# Mutating a nanobody against a fungal acyl-CoA N-acyltransferase

The starting design was a 122-residue nanobody modeled against an acyl-CoA N-acyltransferase from Sordariomycetes, or possibly one domain of it.

Target sequence: MITDGLATAFQSKRLTFRALEDNEADRDFLFTQIENDPVSTALANPAMVVPRSSKSAQALVSELAKSTLAVIVCLTPEAAAPRDVPPQGTALPSMPAPPTPPPSTPTPTSALTPIGFMFLGWGGTPPDRAQHRCTELGLQLVAAFQGQGYGAEAVDWGVDWAFRFGGLHRVTIKTVGYNARAQHLYARLGFVEEGRSREAHWHDRKWYDVVSYGMLEGEWAKLRGLEE

Starting nanobody: EVQLLESGGGEVQPGGSLRLSCAASGFSISSVGISWYRQAPGKQREWVSVIDRGGTTYYAESVKGRFTISRDNAKNTLYLQMSSLRAEDTAVYYCTSLLRTGKRRPGLFEYWGQGTLVTVKP

Here is the predicted structure of the unmutated complex.
């Protein structure tokens, strides 16, 4: 049936992807946890590191609303349960087959813990360039939730959305040369480096390259075992 | 079944060299990015190197210029050539990959080998 698996289409193992809302809660989350965190900004965002006013959060929501896709990345309540230890139980086994299936119905928005945002196609695709079916994926996680595999999980979902439902041919991602974690992540996920813009990013008195990555639909299909 | 099996670890003198191998089964190493990590005693696991699907290589700053990642697609084997070894390179080395398994129950899973110990004598 074409409906197989669609009941959990907006979920991954630990995450729920919900629409960005133009409301006080989402604006406050973006304002306090994202835009005014200099650490996550330096890693994920080309913007200058400055204290941001609440008007900046309003502008961010407005631009995200134009995107092909704009979601708040949330932990499920199960994944948000308090822990005192890292999620590793023994020296580095593969994950057991298979985890408990995701819930068949989405968790209500009020029970979700926002940890970041993700978009495809910042500000929208101009209609006279829609034939290229290409967009950029962007992700920023709250600093406390970095380094725990959530970035990989979110990008993997976003790429699946792009090729399964977004009708895209090509997805791109950029990062800064000092962000080794992001470069490593995109390589692990099957992106291919496509180029470097030399000294395109200035931070704390030094120049850094901006590194560009891409994935084609055919490459994604092969990675998923979908080619015939 | 996905398996990653590291080998080639041992004791070396400072300035020495070792080549680590990671034999993969259950997937093709040419179809994904695949990485080396290491964990020194009492420390957190740290990334060492990755080779992406297109063959581009990336290195942690602490090993750049001394370590070389490569792969042999015909043998389905990842390598880490380590040279100019230092005491701080002493660690258990792991290969790892992120794979989406199971078309009927898809999920992104992190697969790790059991590791191979590298000891650089003081």
């Amino acid at each position: 049936m074409i409906t197989d698996g669609l009941a959990t289409a907006f979920q991954s193992k630990r995450l729920t992807f919900r629409a960005l809302e133009d409301n006080e809660a989402d604006r406050d989350f973006l304002f306090t946890q994202i835009e005014n965190d200099p650490v996550s900004t330096a890693l994920a965002n080309p913007a200058m590191v400055v204290p941001r006013s609440s008007k900046s959060a309003q502008a961010l929501v407005s631009e995200l609303a134009k995107s092909t896709l704009a979601v708040i990345v949330c932990l499920t309540p199960e994944a948000a349960a308090p822990r005192d230890v890292p999620p590793q139980g023994t020296a580095l086994p593969s994950m057991p087959a298979p985890p408990t299936p995701p819930p068949s119905t989405p968790t209500p928005t009020s029970a979700l813990t926002p940890i970041g945002f993700m978009f495809l196609g910042w500000g929208g695709t101009p209609p006279d360039r829609a034939q290229h079916r290409c967009t950029e994926l962007g992700l920023q996680l709250v600093a406390a939730f970095q380094g725990q595999g959530y970035g990989a999980e979110a990008v993997d979902w976003g790429v699946d959305w792009a090729f399964r439902f977004g009708g895209l041919h090509r997805v791109t991602i950029k990062t800064v040369g000092y962000n080794a974690r992001a470069q490593h992540l995109y390589a692990r996920l099957g992106f291919v480096e496509e180029g470097r813009s030399r000294e395109a990013h200035w931070h704390d008195r030094k120049w850094y390259d901006v590194v560009s990555y891409g994935m084609l639909e055919g490459e994604w299909a092969k990675l998923r075992g979908l080619e015939e | 079944e996905v398996q990653l099996l590291e080998s080639g670890g041992g004791e070396v003198q400072p300035g020495g060299s070792l080549r680590l191998s990671c034999a993969a089964s259950g997937f093709s190493i040419s179809s994904v990015g695949i990485s080396w990590y290491r964990q020194a005693p009492g420390k957190q696991r740290e990334w060492v190197s990755v080779i992406d699907r297109g063959g581009t290589t990336y290195y942690a700053e602490s090993v750049k210029g001394r370590f070389t990642i490569s792969r042999d697609n015909a043998k389905n084997t990842l390598y880490l050539q380590m040279s100019s070894l230092r005491a701080e390179d002493t660690a258990v080395y792991y290969c790892t990959s992120l794979l989406r398994t199971g078309k009927r129950r898809p999920g992104l899973f992190e697969y790790w080998g059991q590791g191979t110990l590298v000891t650089v004598k003081p």

All structures and effects came from comparing computed complexes, and none was measured. Residues are numbered sequentially along each chain, without an antibody numbering scheme.

The nanobody sat across a target helix bearing His184, Ala187 and Arg188. Its Ser35, Tyr37, Trp47 and Val50 surrounded His184, its Gly33 backbone hydrogen-bonded to that of Ala187, and its Thr96, Leu98 and Glu110 met Arg188. The CDR2 loop extended to target strand residues Glu193 and Tyr213, while CDR3 reached the target's Asp156, Asp160 and Arg224.

Each design added a mutation to the baseline, the best design so far, and was compared with it.

## L98D

The L98D design was predicted to bind far more weakly than the baseline. In CDR3, Leu98 had rested against the target's Arg188, and with aspartate the nanobody could not be placed reliably. An acid beside arginine may look attractive, but this position probably needed a nonpolar surface against the long arginine side chain.

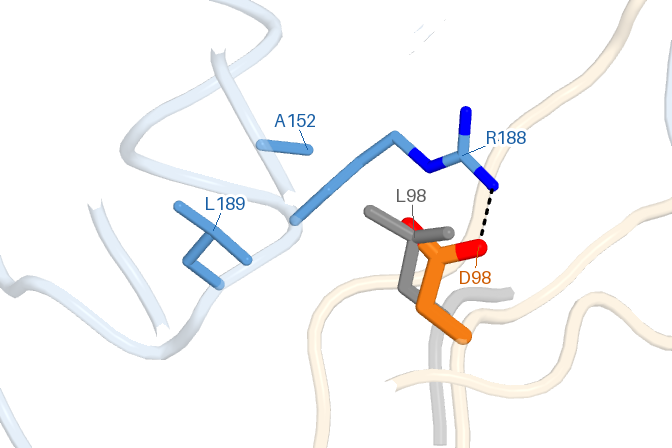
L98D with target Ala152, Arg188 and Leu189; close-ups show the old side chain in gray, the new one in orange and target residues in blue. In every panel, a dashed line is a polar contact in that particular model; only those that persist from model to model count as bonds in the text.

## L98I

With L98I, the complex was predicted to form much less readily, and its geometry became uncertain. Isoleucine keeps leucine's size and hydrophobicity but branches closer to the backbone. Together with L98D, this suggested that the fit against target Arg188 depended on leucine's particular shape.

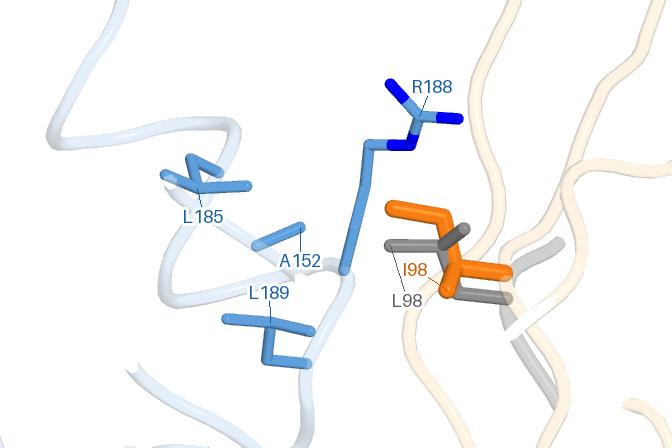
L98I with target Ala152, Leu185, Arg188 and Leu189.

## S31T

Evaluating S31T suggested essentially unchanged predicted binding, so serine stayed. Ser31 in CDR1 only grazed the target's Leu223, and threonine did the same, although the nanobody shifted. An extra methyl group was apparently too little to make a useful contact.

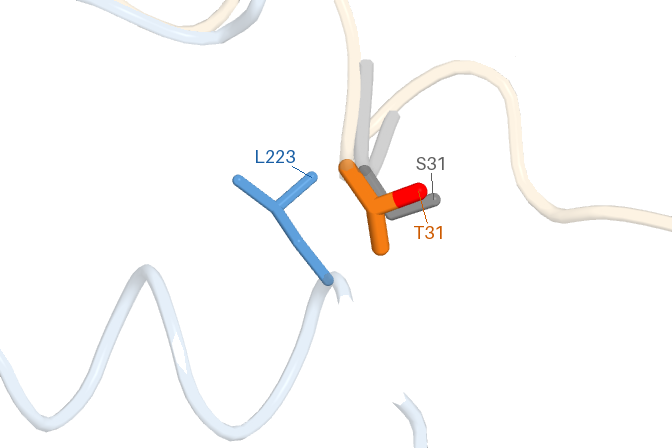
S31T beside target Leu223.

## T56G

When T56G was modeled, the complex was destabilized. Thr56 in CDR2 had leaned on the target's Glu193, and the glycine design had no dependable binding arrangement. Removing the side chain likely cost that contact and may also have loosened the loop.

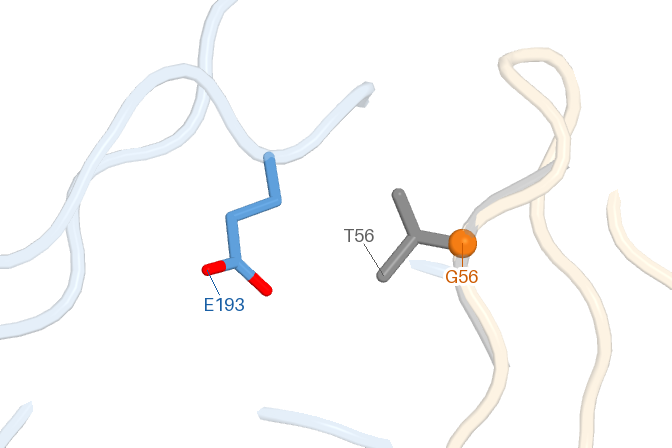
T56G beside target Glu193.

## Y58K

Once Y58K was introduced, binding was expected to decrease relative to the baseline. Tyr58 in CDR2 had lain against target Gln183, Ala187, Glu193 and Tyr213, hydrogen-bonding to Glu193 and Tyr213. The lysine design could not be positioned with confidence. Lysine could in principle pair with the glutamate, but its flexible chain was probably a poor substitute for a rigid ring with a polar tip.

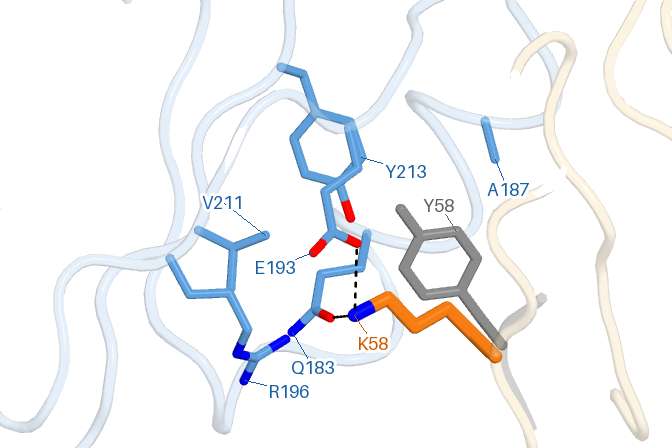
Y58K with target Gln183, Ala187, Glu193, Arg196, Val211 and Tyr213.

## G33Y

For G33Y, predicted binding was on par with the baseline, which kept its glycine. In place of this CDR1 residue's backbone hydrogen bond to target Ala187, tyrosine pressed against Ala187 and Arg188. The nanobody moved, bringing its Arg105 to target Thr8 and Gln11, while target His184 lost its hydrogen bonds with binder Ser35 and Trp47 and its contact with Tyr37. The gains and losses seemed to cancel.

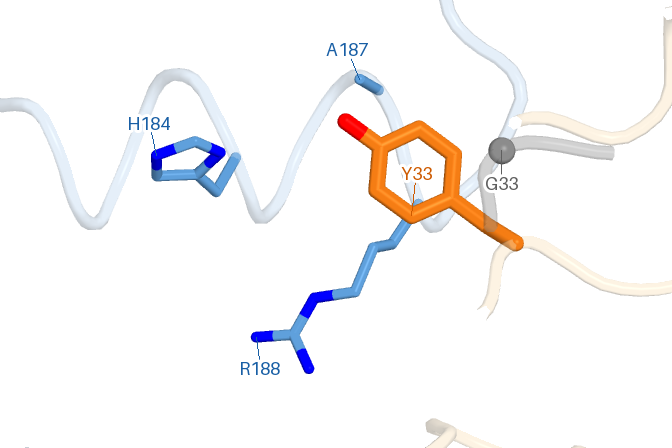
G33Y with target His184, Ala187 and Arg188.

## Y58F

Upon the Y58F mutation, the complex was predicted to form far less readily, and no trustworthy arrangement emerged. Phenylalanine keeps the ring but lacks the hydroxyl for hydrogen bonding to target Glu193 and Tyr213. Those bonds therefore appeared central to what tyrosine contributed.

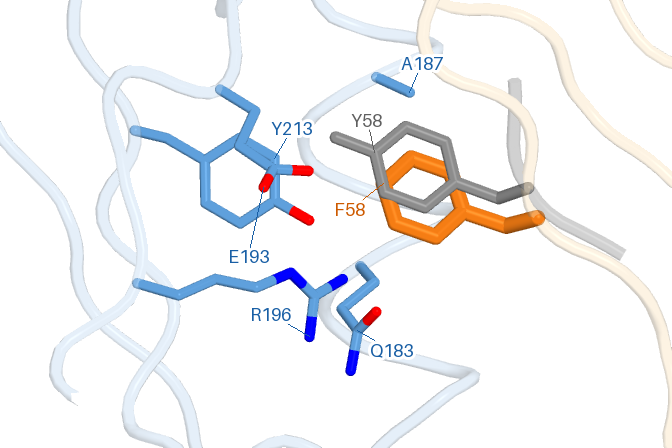
Y58F with target Gln183, Ala187, Glu193, Arg196 and Tyr213.

## E110W

The prediction for E110W pointed to much poorer binding. Glu110 in CDR3 had formed a salt bridge with target Arg188, and with tryptophan the nanobody's placement was unresolved. Losing the complementary charge was the likely cause, perhaps compounded by the bulky ring.

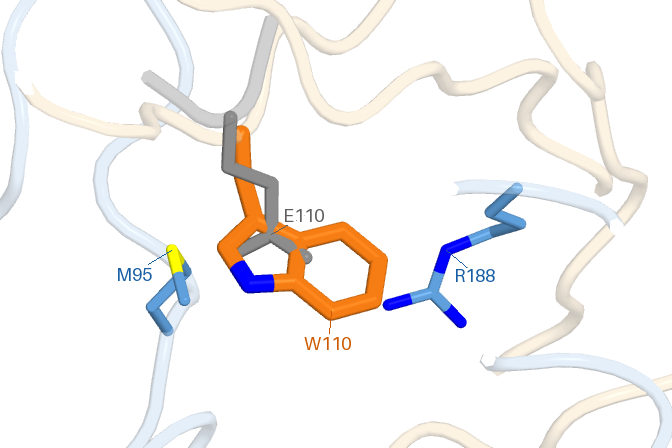
E110W with target Met95 and Arg188.

## K103Q

When K103Q was modeled, the stability of the complex was about the same, and the mutation was set aside. Lys103 in CDR3 had only brushed target Arg224 and Gly225, and glutamine made no lasting contact. The nanobody shifted, and its Pro106 met target Ser12. The lysine's charge seemed to matter little in this baseline.

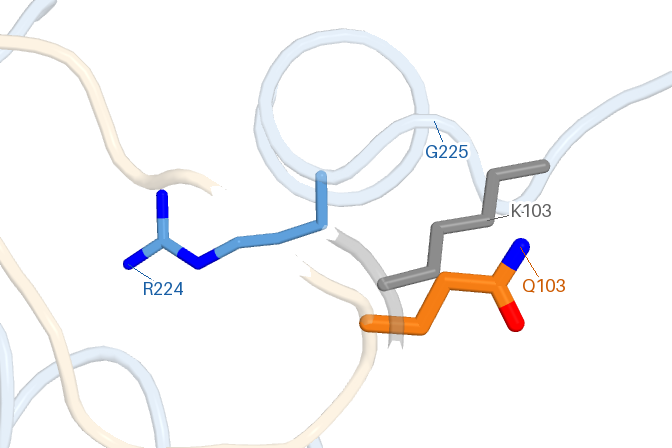
K103Q with target Arg224 and Gly225.

## G54M

With G54M in place, binding was expected to stay level, leaving the baseline unchanged. Methionine settled against target Val192, which Gly54 in CDR2 had scarcely reached. However, the nanobody moved and lost the hydrogen bonds from its Trp47 to target His184 and from its Asp52 to the target's Glu193 backbone. As with G33Y, new packing appeared to be offset by losses elsewhere.

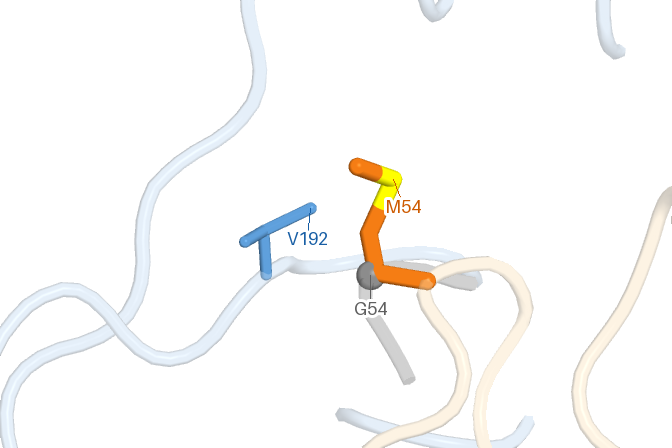
G54M beside target Val192.

## D52F

The D52F design had far weaker predicted binding than the baseline. Asp52 in CDR2 had touched target Ala187 and hydrogen-bonded to the Glu193 backbone, whereas phenylalanine left the complex poorly defined. Its ring cannot make that bond and was probably too large for the space.

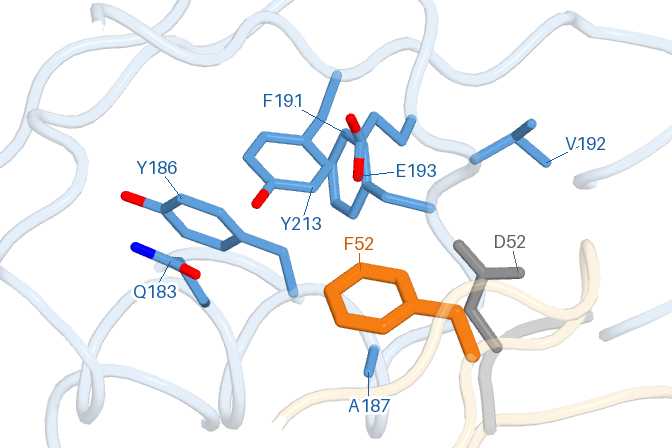
D52F amid target residues including Tyr186, Ala187, Phe191 and Glu193.

## S31I

With S31I, the complex was predicted to form far more readily, and this design became the baseline. Isoleucine nestled against target Leu223, which serine and threonine had only skimmed. A larger aliphatic side chain plausibly closed the gap and buried hydrophobic surface.

The binder's Arg53 also rearranged, trading its salt bridge with target Glu219 and its hydrogen bond to the Gly190 backbone for a bond to the Glu219 backbone. Binder Tyr58 lost its contact with target Ala187.

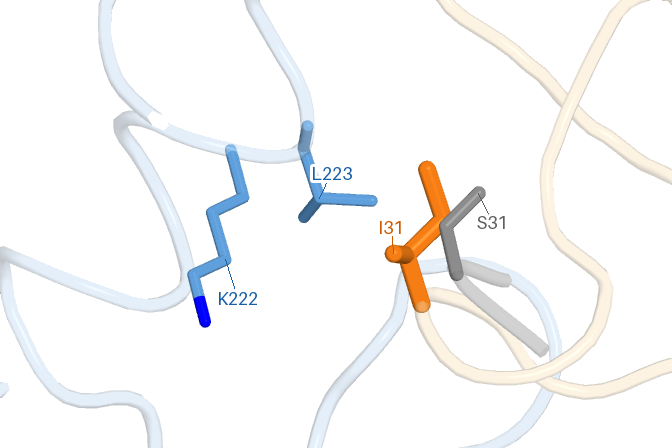
S31I with target Lys222 and Leu223.

## I31H

Evaluating I31H gave much poorer predicted binding, so isoleucine was retained. Histidine made only glancing contact with target Leu223. Binder Arg53 returned from the backbone of target Glu219 to its salt bridge, binder Tyr58 regained target Ala187, and binder Tyr37 gained a hydrogen bond to target Arg188, yet these did not compensate. Across serine, threonine, isoleucine and histidine, nonpolar fit against Leu223 explained the results better than size alone.

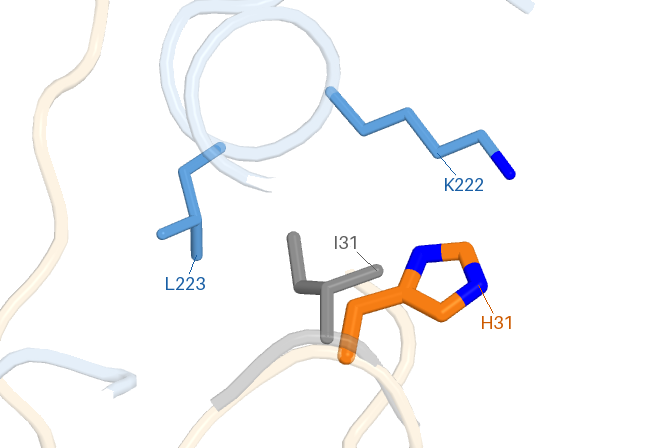
I31H with target Lys222 and Leu223.

## R100S

When R100S was modeled, the complex was stabilized, and the mutation joined S31I in the baseline. Arg100 in CDR3 had formed salt bridges with target Asp156 and Asp160, but it also lay against the positively charged target Arg224. Serine hydrogen-bonded to Asp156. Relief of the like-charge repulsion may have outweighed the lost salt bridges, a reason to inspect every neighbor of a charged residue.

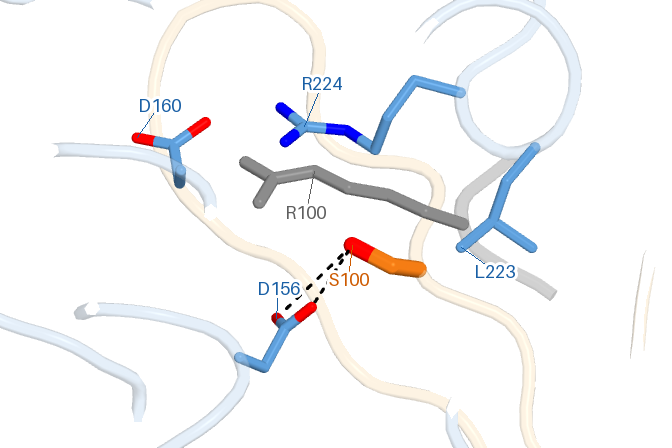
R100S with target Asp156, Asp160, Leu223 and Arg224.

## F109K

Once F109K was added, binding was expected to increase over the baseline, and the mutation was carried forward. Neither phenylalanine nor lysine at this CDR3 position touched the target consistently, so the contacts did not explain the gain. An indirect effect on loop shape or overall charge was possible.

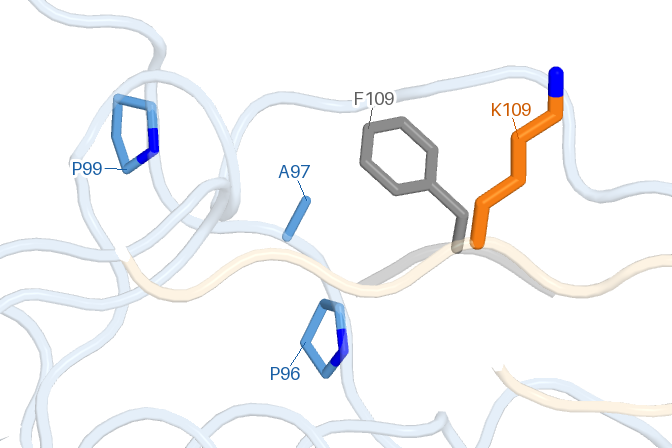
F109K with target Pro96, Ala97 and Pro99.

## S31I, R100S and F109K together

The best design overall combined S31I, R100S and F109K. It was predicted to bind far better than the starting nanobody, and its interface was modeled with confidence.

Final nanobody: EVQLLESGGGEVQPGGSLRLSCAASGFSISIVGISWYRQAPGKQREWVSVIDRGGTTYYAESVKGRFTISRDNAKNTLYLQMSSLRAEDTAVYYCTSLLSTGKRRPGLKEYWGQGTLVTVKP

The contacts around target His184 and Arg188 persisted, and binder Ile31 and Val32 both lay against target Leu223. In this model, binder Ser100 rested on target Arg224, while the binder's Gly107 backbone hydrogen-bonded to target Asp156. Nearby, the backbones of binder Arg104 and Arg105 bonded to target Arg164 and Arg224, respectively. Binder Pro106 and Leu108 packed along the target helix around Asp156.

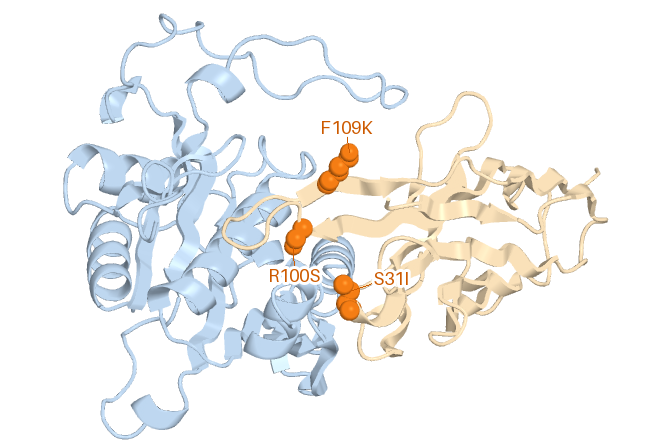
The whole final complex, with the target in pale blue, the nanobody in pale orange and the side chains changed by S31I, R100S and F109K as orange spheres.

## What this target wants from a binder

The predictions favored preserving the grip on the target's His184 to Arg188 helix and the neighboring strands. On the binder, that meant Leu98 and acidic Glu110 against target Arg188, small polar Asp52 and Thr56 at target Glu193, and Tyr58 with its hydroxyl toward target Glu193 and Tyr213. Every replacement tried at these positions lowered predicted binding, even the conservative L98I and Y58F.

Around that core, the predictions favored an aliphatic side chain at binder position 31, large enough to reach target Leu223, and a small neutral residue at position 100, near target Asp156 and Arg224. Lysine was preferred to phenylalanine at position 109, for reasons that remained unclear.

They argued against polar residues at binder position 31 and against arginine at position 100, beside the target's own positive charge. Adding bulk at binder Gly33 or Gly54 offered no predicted benefit, as the new contacts came with the loss of existing hydrogen bonds.